Interviewer: The starting design is a 94-residue minibinder against a DUF3343 domain-containing protein from Evtepia sp.

Target: MMVYLIMCRSLTYAQRVANALERGGIPARVLRSPEELSPAGCSYSVKIAQRNLARALTILHGARLPYLGIYVNSAGYGYQEVTP

Starting design: QNLSPEAADLIESAEDLKEMLREFKNNGRSDPELIQIILIVLNAFYIFVADSPGLRKAIQKIKDKFQKAVKDGDDDDLDDLEDDLDDFIRALAQ

A model of the two together, with the target as the first chain:
């Protein structure tokens, strides 16, 4: 099962992201970012299901909410950044 | 059809990508953030289909066409891209 993490600069931004997604009907959960993804200064992410990635990014774009990056976790222990 | 939950999830996201492409075509051509979002979604699909050379090829073809359409501004390329994405969706459902 694949999930995506939307990495945010702060808890405040993660809450704003999660709230916007929930208003758009996308279940979203704020969590502390996994340690392997926490370079200095980045500590919170928003988790969403795979099926919702495109809608989620559309919502965040329309709401002009910034994020640091998108990471995918396949049903294992590794995270991989999704780059353009 | 016997569709894995993972394939069903990806098909739903691919249908949403079709709507993003329509938004890009109609309103978003000068929006570099929308271009990046579409590429992120396509690269996520590429990662998902890692074990299928045929599906990886299909996604790469879609990415190349999207990048060409961004450069050229040609609506026909975007229409062809939507058809290719429909083909990708059909392949996932098999």
């Amino acid at each position: 099962m694949m999930v995506y993490l939307i990495m945010c600069r702060s808890l405040t931004y993660a809450q704003r992201v999660a709230n916007a997604l929930e208003r758009g009907g996308i279940p979203a959960r704020v969590l502390r970012s996994p340690e392997e993804l926490s370079p200095a200064g980045c500590s919170y992410s928003v988790k969403i299901a795979q099926r919702n990635l495109a809608r989620a990014l559309t919502i965040l774009h329309g709401a002009r909410l910034p994020y640091l990056g998108i990471y995918v976790n396949s049903a294992g222990y590794g995270y991989q950044e999704v780059t353009p | 059809q016997n569709l894995s939950p993972e394939a069903a999830d990806l098909i739903e996201s691919a249908e949403d990508l079709k709507e993003m492409l329509r938004e890009f075509k109609n309103n978003g051509r000068s929006d570099p953030e929308l271009i990046q979002i579409i590429l992120i979604v396509l690269n996520a699909f590429y990662i998902f289909v890692a074990d299928s050379p045929g599906l990886r090829k299909a996604i790469q073809k879609i990415k190349d066409k999207f990048q060409k359409a961004v450069k050229d501004g040609d609506d026909d390329d975007l229409d062809d891209l939507e058809d290719d994405l429909d083909d990708f969706i059909r392949a996932l459902a098999q």

How does it sit?

Designer: Its first helix lies along the target's Q50, R51, A54 and R55. Its second covers target L57 and H61, the strand residues M2, Y4 and V72, and the tail from Q80 to P84. Every structure and change in binding here is a computed prediction, unconfirmed by measurement. Replacements are in the binder, and each mutant is compared with the template, the best design so far.

Interviewer: Is S13->F likely to gain or lose affinity?

Designer: Likely to gain, so it becomes the template. In the first helix, serine touches only target R51, while phenylalanine also reaches L53. Covering that hydrophobic side chain may outweigh losing binder D9's salt bridge to R51. The backbone of binder A44 also gains a hydrogen bond to target Y4.

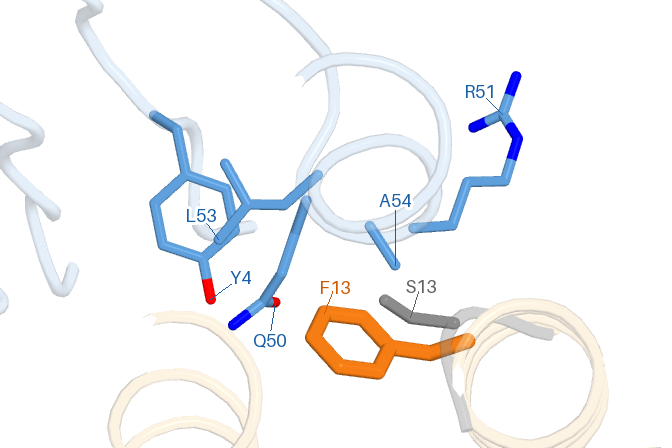
S13->F near target Q50, R51 and L53, with the old side chain gray, the new one orange and target residues blue. Only one of the repeated predictions is pictured each time, with dashes for its possible hydrogen bonds; the discussion ignores those that don't recur across predictions.

Interviewer: Is the L34->N + F48->V mutant worse than the template?

Designer: Yes, it is predicted to be far worse. In the second helix, either residue at 34 only grazes target H61, and valine keeps phenylalanine's contact with target Q50 while adding M2. Binder F13 leaves R51 and the Y4 hydrogen bond disappears, but neither replacement can be singled out.

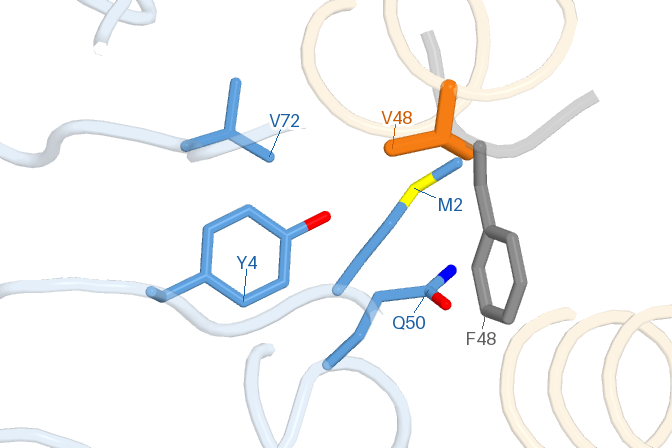
F48->V beside target M2, Y4 and Q50.

Interviewer: Weaker or stronger with N43->R + F48->L?

Designer: Weaker, in the prediction. Binder N43 hydrogen-bonds to the backbone of target T83, whereas arginine merely rests against V82 and T83. Leucine touches target M2 and Q50. The short amide may suit the tail's backbone better, though it isn't tested separately.

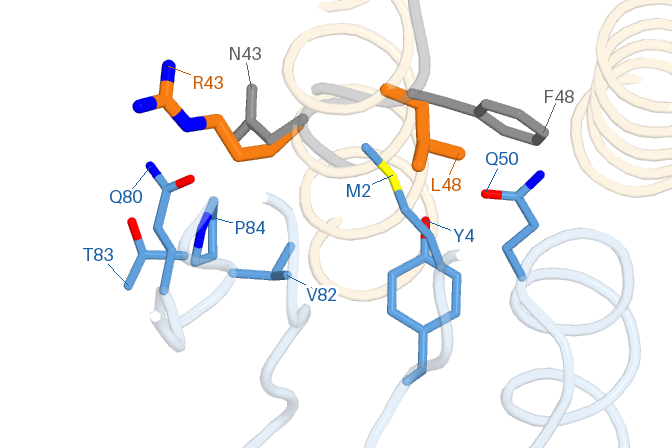
N43->R + F48->L with target M2, Q50, V82 and T83.

Interviewer: Q36->K + I37->P + F48->A: gain, loss or wash?

Designer: A predicted wash. Lysine stays on target P84. Proline keeps target L57 but gives up H61, which binder L34 picks up, and alanine trades target Q50 for M2. The ring at 48 looks dispensable.

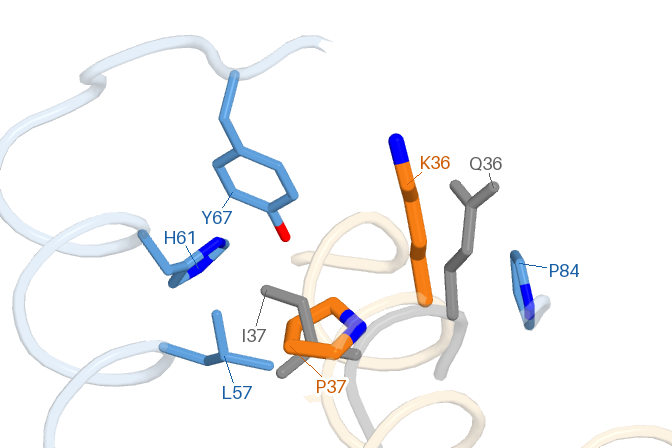
I37->P + Q36->K near target L57, H61 and P84.

Interviewer: Does F13->L + S30->G + F48->M raise binding?

Designer: It doesn't; predicted binding is flat. Leucine shifts from target R51 and L53 to L53 and A54, and methionine adds target Y4 to Q50. Loop position 30 has no lasting contact either way. Position 13 apparently needn't be aromatic.

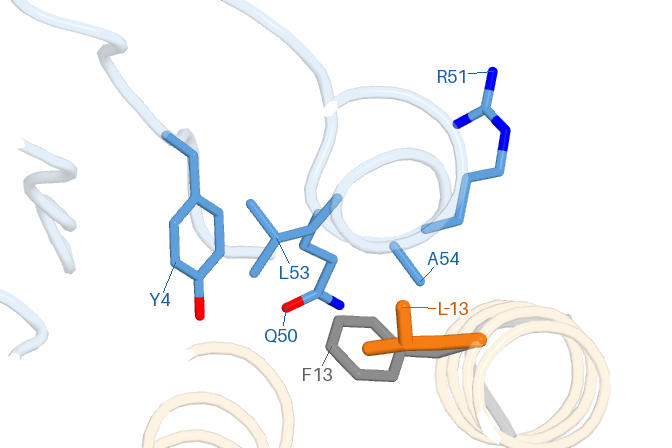
F13->L beside target R51, L53 and A54.

Interviewer: Is L39->T + F48->H likely to gain or lose affinity?

Designer: Likely to lose. Threonine still meets target P84 and histidine still meets Q50, while binder F13 loses R51 and the Y4 hydrogen bond goes. Both replacements are more polar and may be costlier to bury, but their shares are unclear.

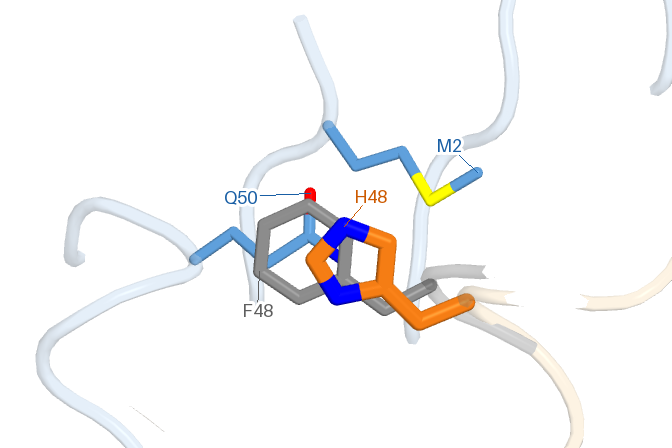
F48->H next to target M2 and Q50.

Interviewer: Is E12->V + D64->N worse than the template?

Designer: No, it is predicted to be better and takes over as template. Valine keeps touching target R51 without glutamate's salt bridge, and position 64, in the binder's third helix, makes no stable contact. The contacts don't explain the gain. The Y4 hydrogen bond vanishes here too, so it seems inessential.

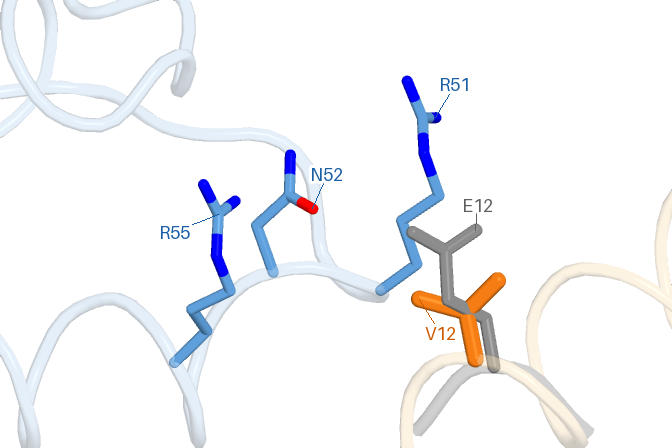
E12->V facing target R51, N52 and R55.

Interviewer: Weaker or stronger with F13->L + I37->L + F48->A?

Designer: Stronger by prediction, and all three carry forward. L13 moves off target R51 to cover L53 and A54, L37 holds target L57 and H61 as isoleucine did, and A48 swaps Q50 for M2. Binder L10 now meets Q50, I40 meets L57, and E33 hydrogen-bonds to H61. The helices may settle more snugly, but the credit belongs to the combination.

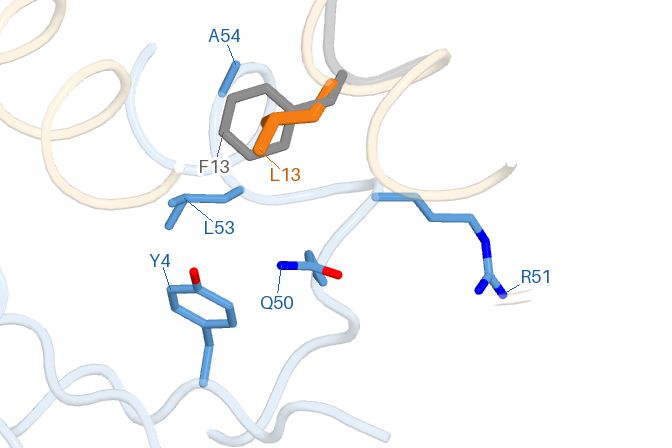
F13->L among target Q50, R51, L53 and A54.

Interviewer: L13->H + D16->M + M20->Q: gain, loss or wash?

Designer: A large predicted loss, with no reliable binding arrangement. In the template, these first-helix residues cover target L53, A54 and R55. Putting polar groups at both 13 and 20 plausibly spoils the hydrophobic cover, though there are no dependable new contacts to confirm it.

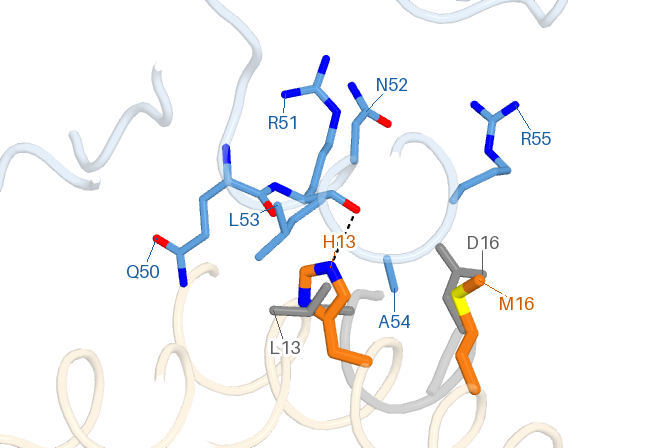
L13->H + D16->M near target L53, A54 and R55.

Interviewer: Does E6->L + V12->L + L37->A raise binding?

Designer: It doesn't; predicted binding falls sharply. Position 6 stays marginal, leucine at 12 loses target R51, and alanine keeps L57 but cannot reach H61. Binder D9's salt bridge and N43's hydrogen bond to T83 also go. The earlier proline mutant lost H61 harmlessly, so that alone seems an insufficient explanation.

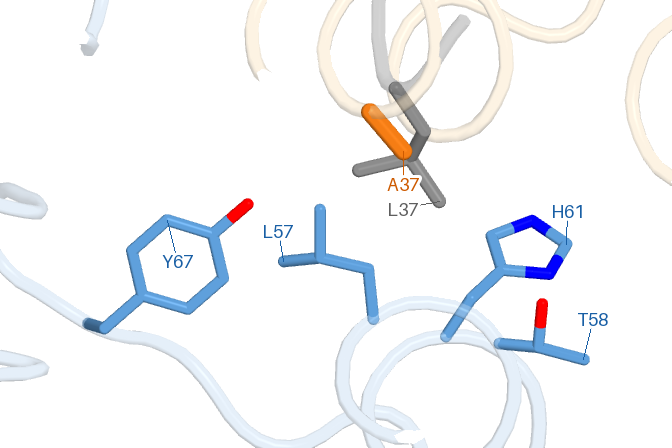
L37->A opposite target L57 and H61.

Interviewer: Is D9->W likely to gain or lose affinity?

Designer: Likely to lose heavily. Aspartate forms a salt bridge with target R51. Tryptophan spreads over M2, Q50 and R51 without that charge pairing, and binder L10, V12 and L39 lose their contacts. Since the first mutant improved without the bridge, the ring's bulk may be much of the trouble.

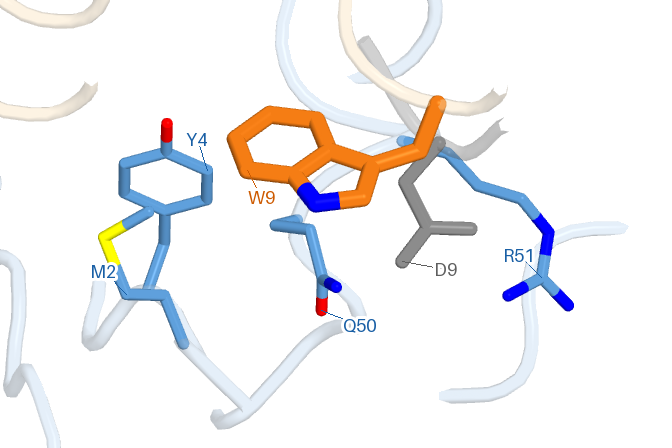
D9->W against target M2, Q50 and R51.

Interviewer: Is E6->A + D16->L + L17->F worse than the template?

Designer: No, it is predicted to be equivalent. Leucine lies against target R55 as aspartate did, while positions 6 and 17 still only brush the target. This edge of the interface seems tolerant, with no evident need for an acid at 16.

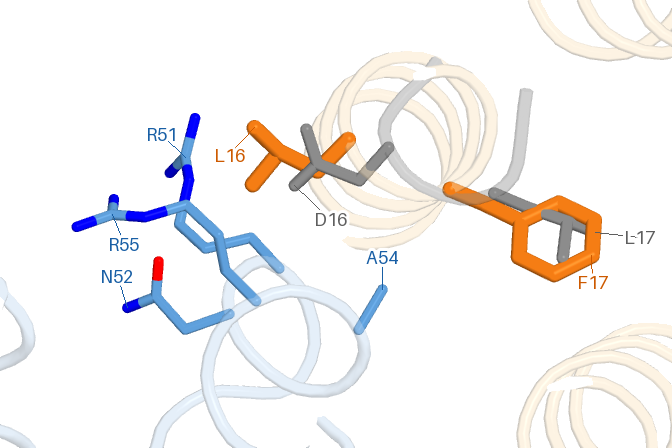
D16->L + L17->F beside target A54 and R55.

Interviewer: Weaker or stronger with L37->E + A44->M?

Designer: Predicted to be much weaker, with no trustworthy placement on the target. Glutamate puts a charge where leucine covered target L57 and H61, and methionine needs more room than alanine took against target Y4. Either could be responsible.

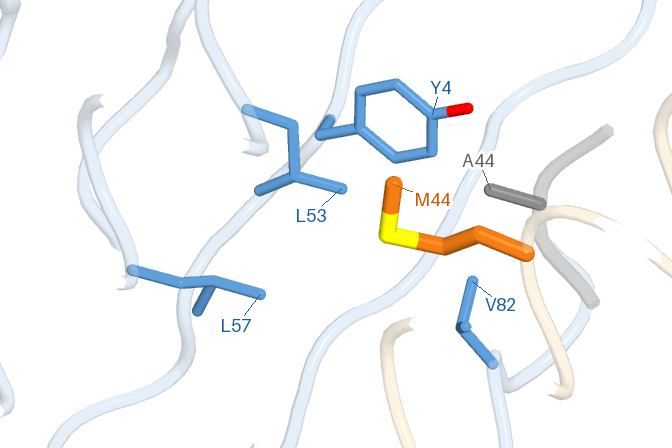
A44->M near target Y4, L53 and V82.

Interviewer: D16->G + L37->P: gain, loss or wash?

Designer: The prediction is a wash. Glycine leaves target R55 and barely reaches A54. Proline keeps L57, and although it and binder E33 both lose H61, binder L34 steps in again. That may compensate, even with two residues that usually destabilize helices.

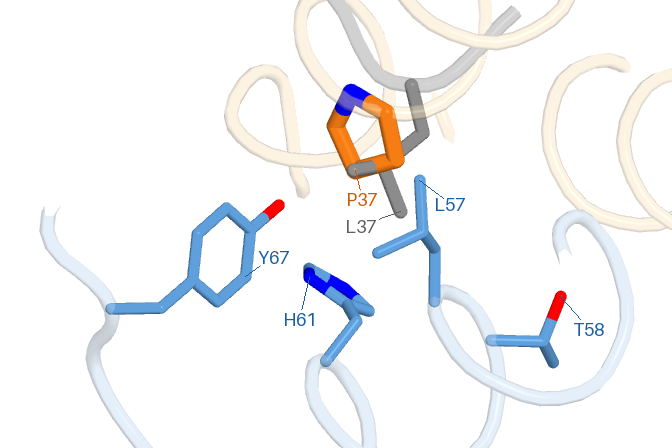
L37->P facing target L57 and H61.

Interviewer: Does V12->A raise binding?

Designer: It doesn't; computed binding holds level. Alanine touches target R51 just as valine does, and the other contacts stay put, so a methyl group seems enough here.

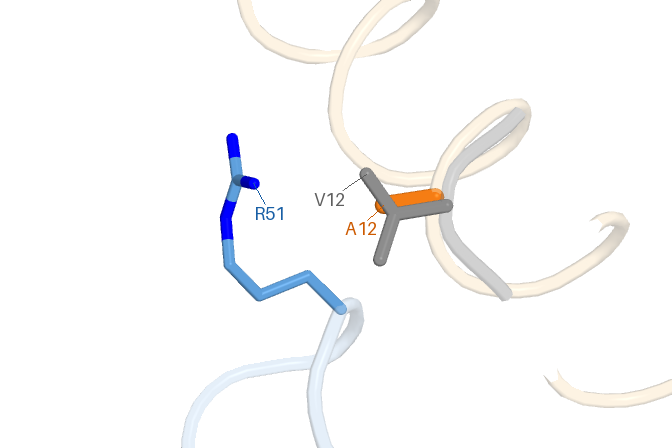
V12->A beside target R51.

Interviewer: Is M20->Q likely to gain or lose affinity?

Designer: Likely to lose. Methionine rests on target A54, whereas glutamine hydrogen-bonds to A54's backbone and to T58. Binder L37 loses H61, and N43's hydrogen bond shifts from T83 to V82. New hydrogen bonds must replace ones made with water, and these probably don't repay the lost hydrophobic contact.

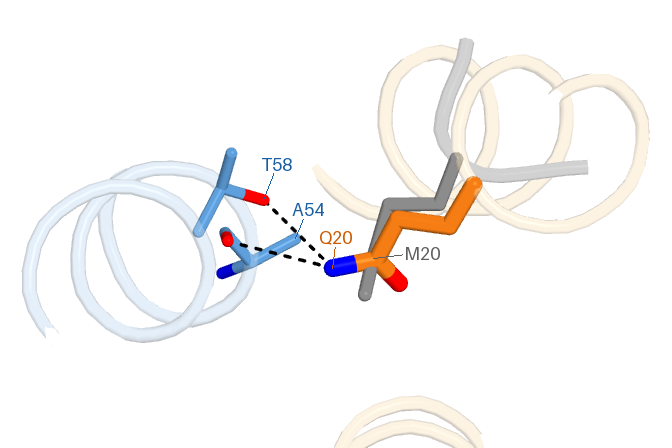
M20->Q with target A54 and T58.

Interviewer: Is D9->S + L13->I + I47->L worse than the template?

Designer: Yes, it is predicted to be worse. Serine touches target Q50 and R51 with no salt bridge, and isoleucine at 13 abandons L53 and A54 for those same polar residues. Leucine at 47 only skims V72 and Q80, where isoleucine sat firmly, and binder M20 loses A54. Side-chain shape probably matters, though the effects can't be separated.

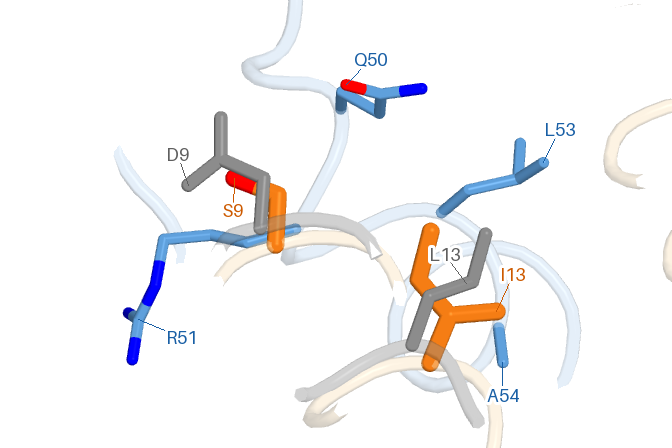
L13->I + D9->S near target Q50, R51, L53 and A54.

Interviewer: Which design is best overall?

Designer: The one carrying E12->V + S13->L + I37->L + F48->A + D64->N. It is predicted to bind far better than the start, with a confidently modelled interface.

Final design: QNLSPEAADLIVLAEDLKEMLREFKNNGRSDPELIQLILIVLNAFYIAVADSPGLRKAIQKIKNKFQKAVKDGDDDDLDDLEDDLDDFIRALAQ

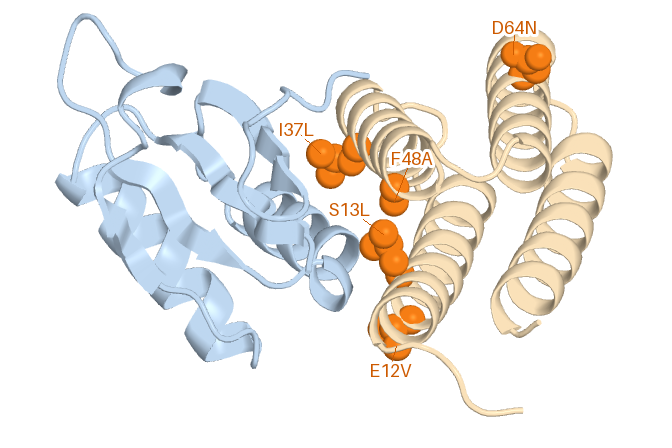
The final complex, with the target pale blue, the binder pale orange and side chains that differ from the start as orange spheres.

Interviewer: What does this target want from a binder?

Designer: The predictions favor hydrophobic cover along the target's helix: leucine or phenylalanine at binder 13 on L53, methionine at 20 on A54, and L37 and I40 on L57. Near the strands, they favor alanines at 44 and 48 against target Y4 and M2, and I47 against V72. Around these, binder D9 pairs with R51, D31 and E33 hydrogen-bond to H61, and N43 holds the tail's backbone. Valine or alanine serves at 12, and 16 is forgiving.

The clearest things to avoid are tryptophan at 9 and glutamine at 20, each predicted to hurt on its own despite new contacts. Polar residues at 13, glutamate or alanine at 37, arginine at 43 and methionine at 44 are also suspect, though as replacements they appear only in combinations.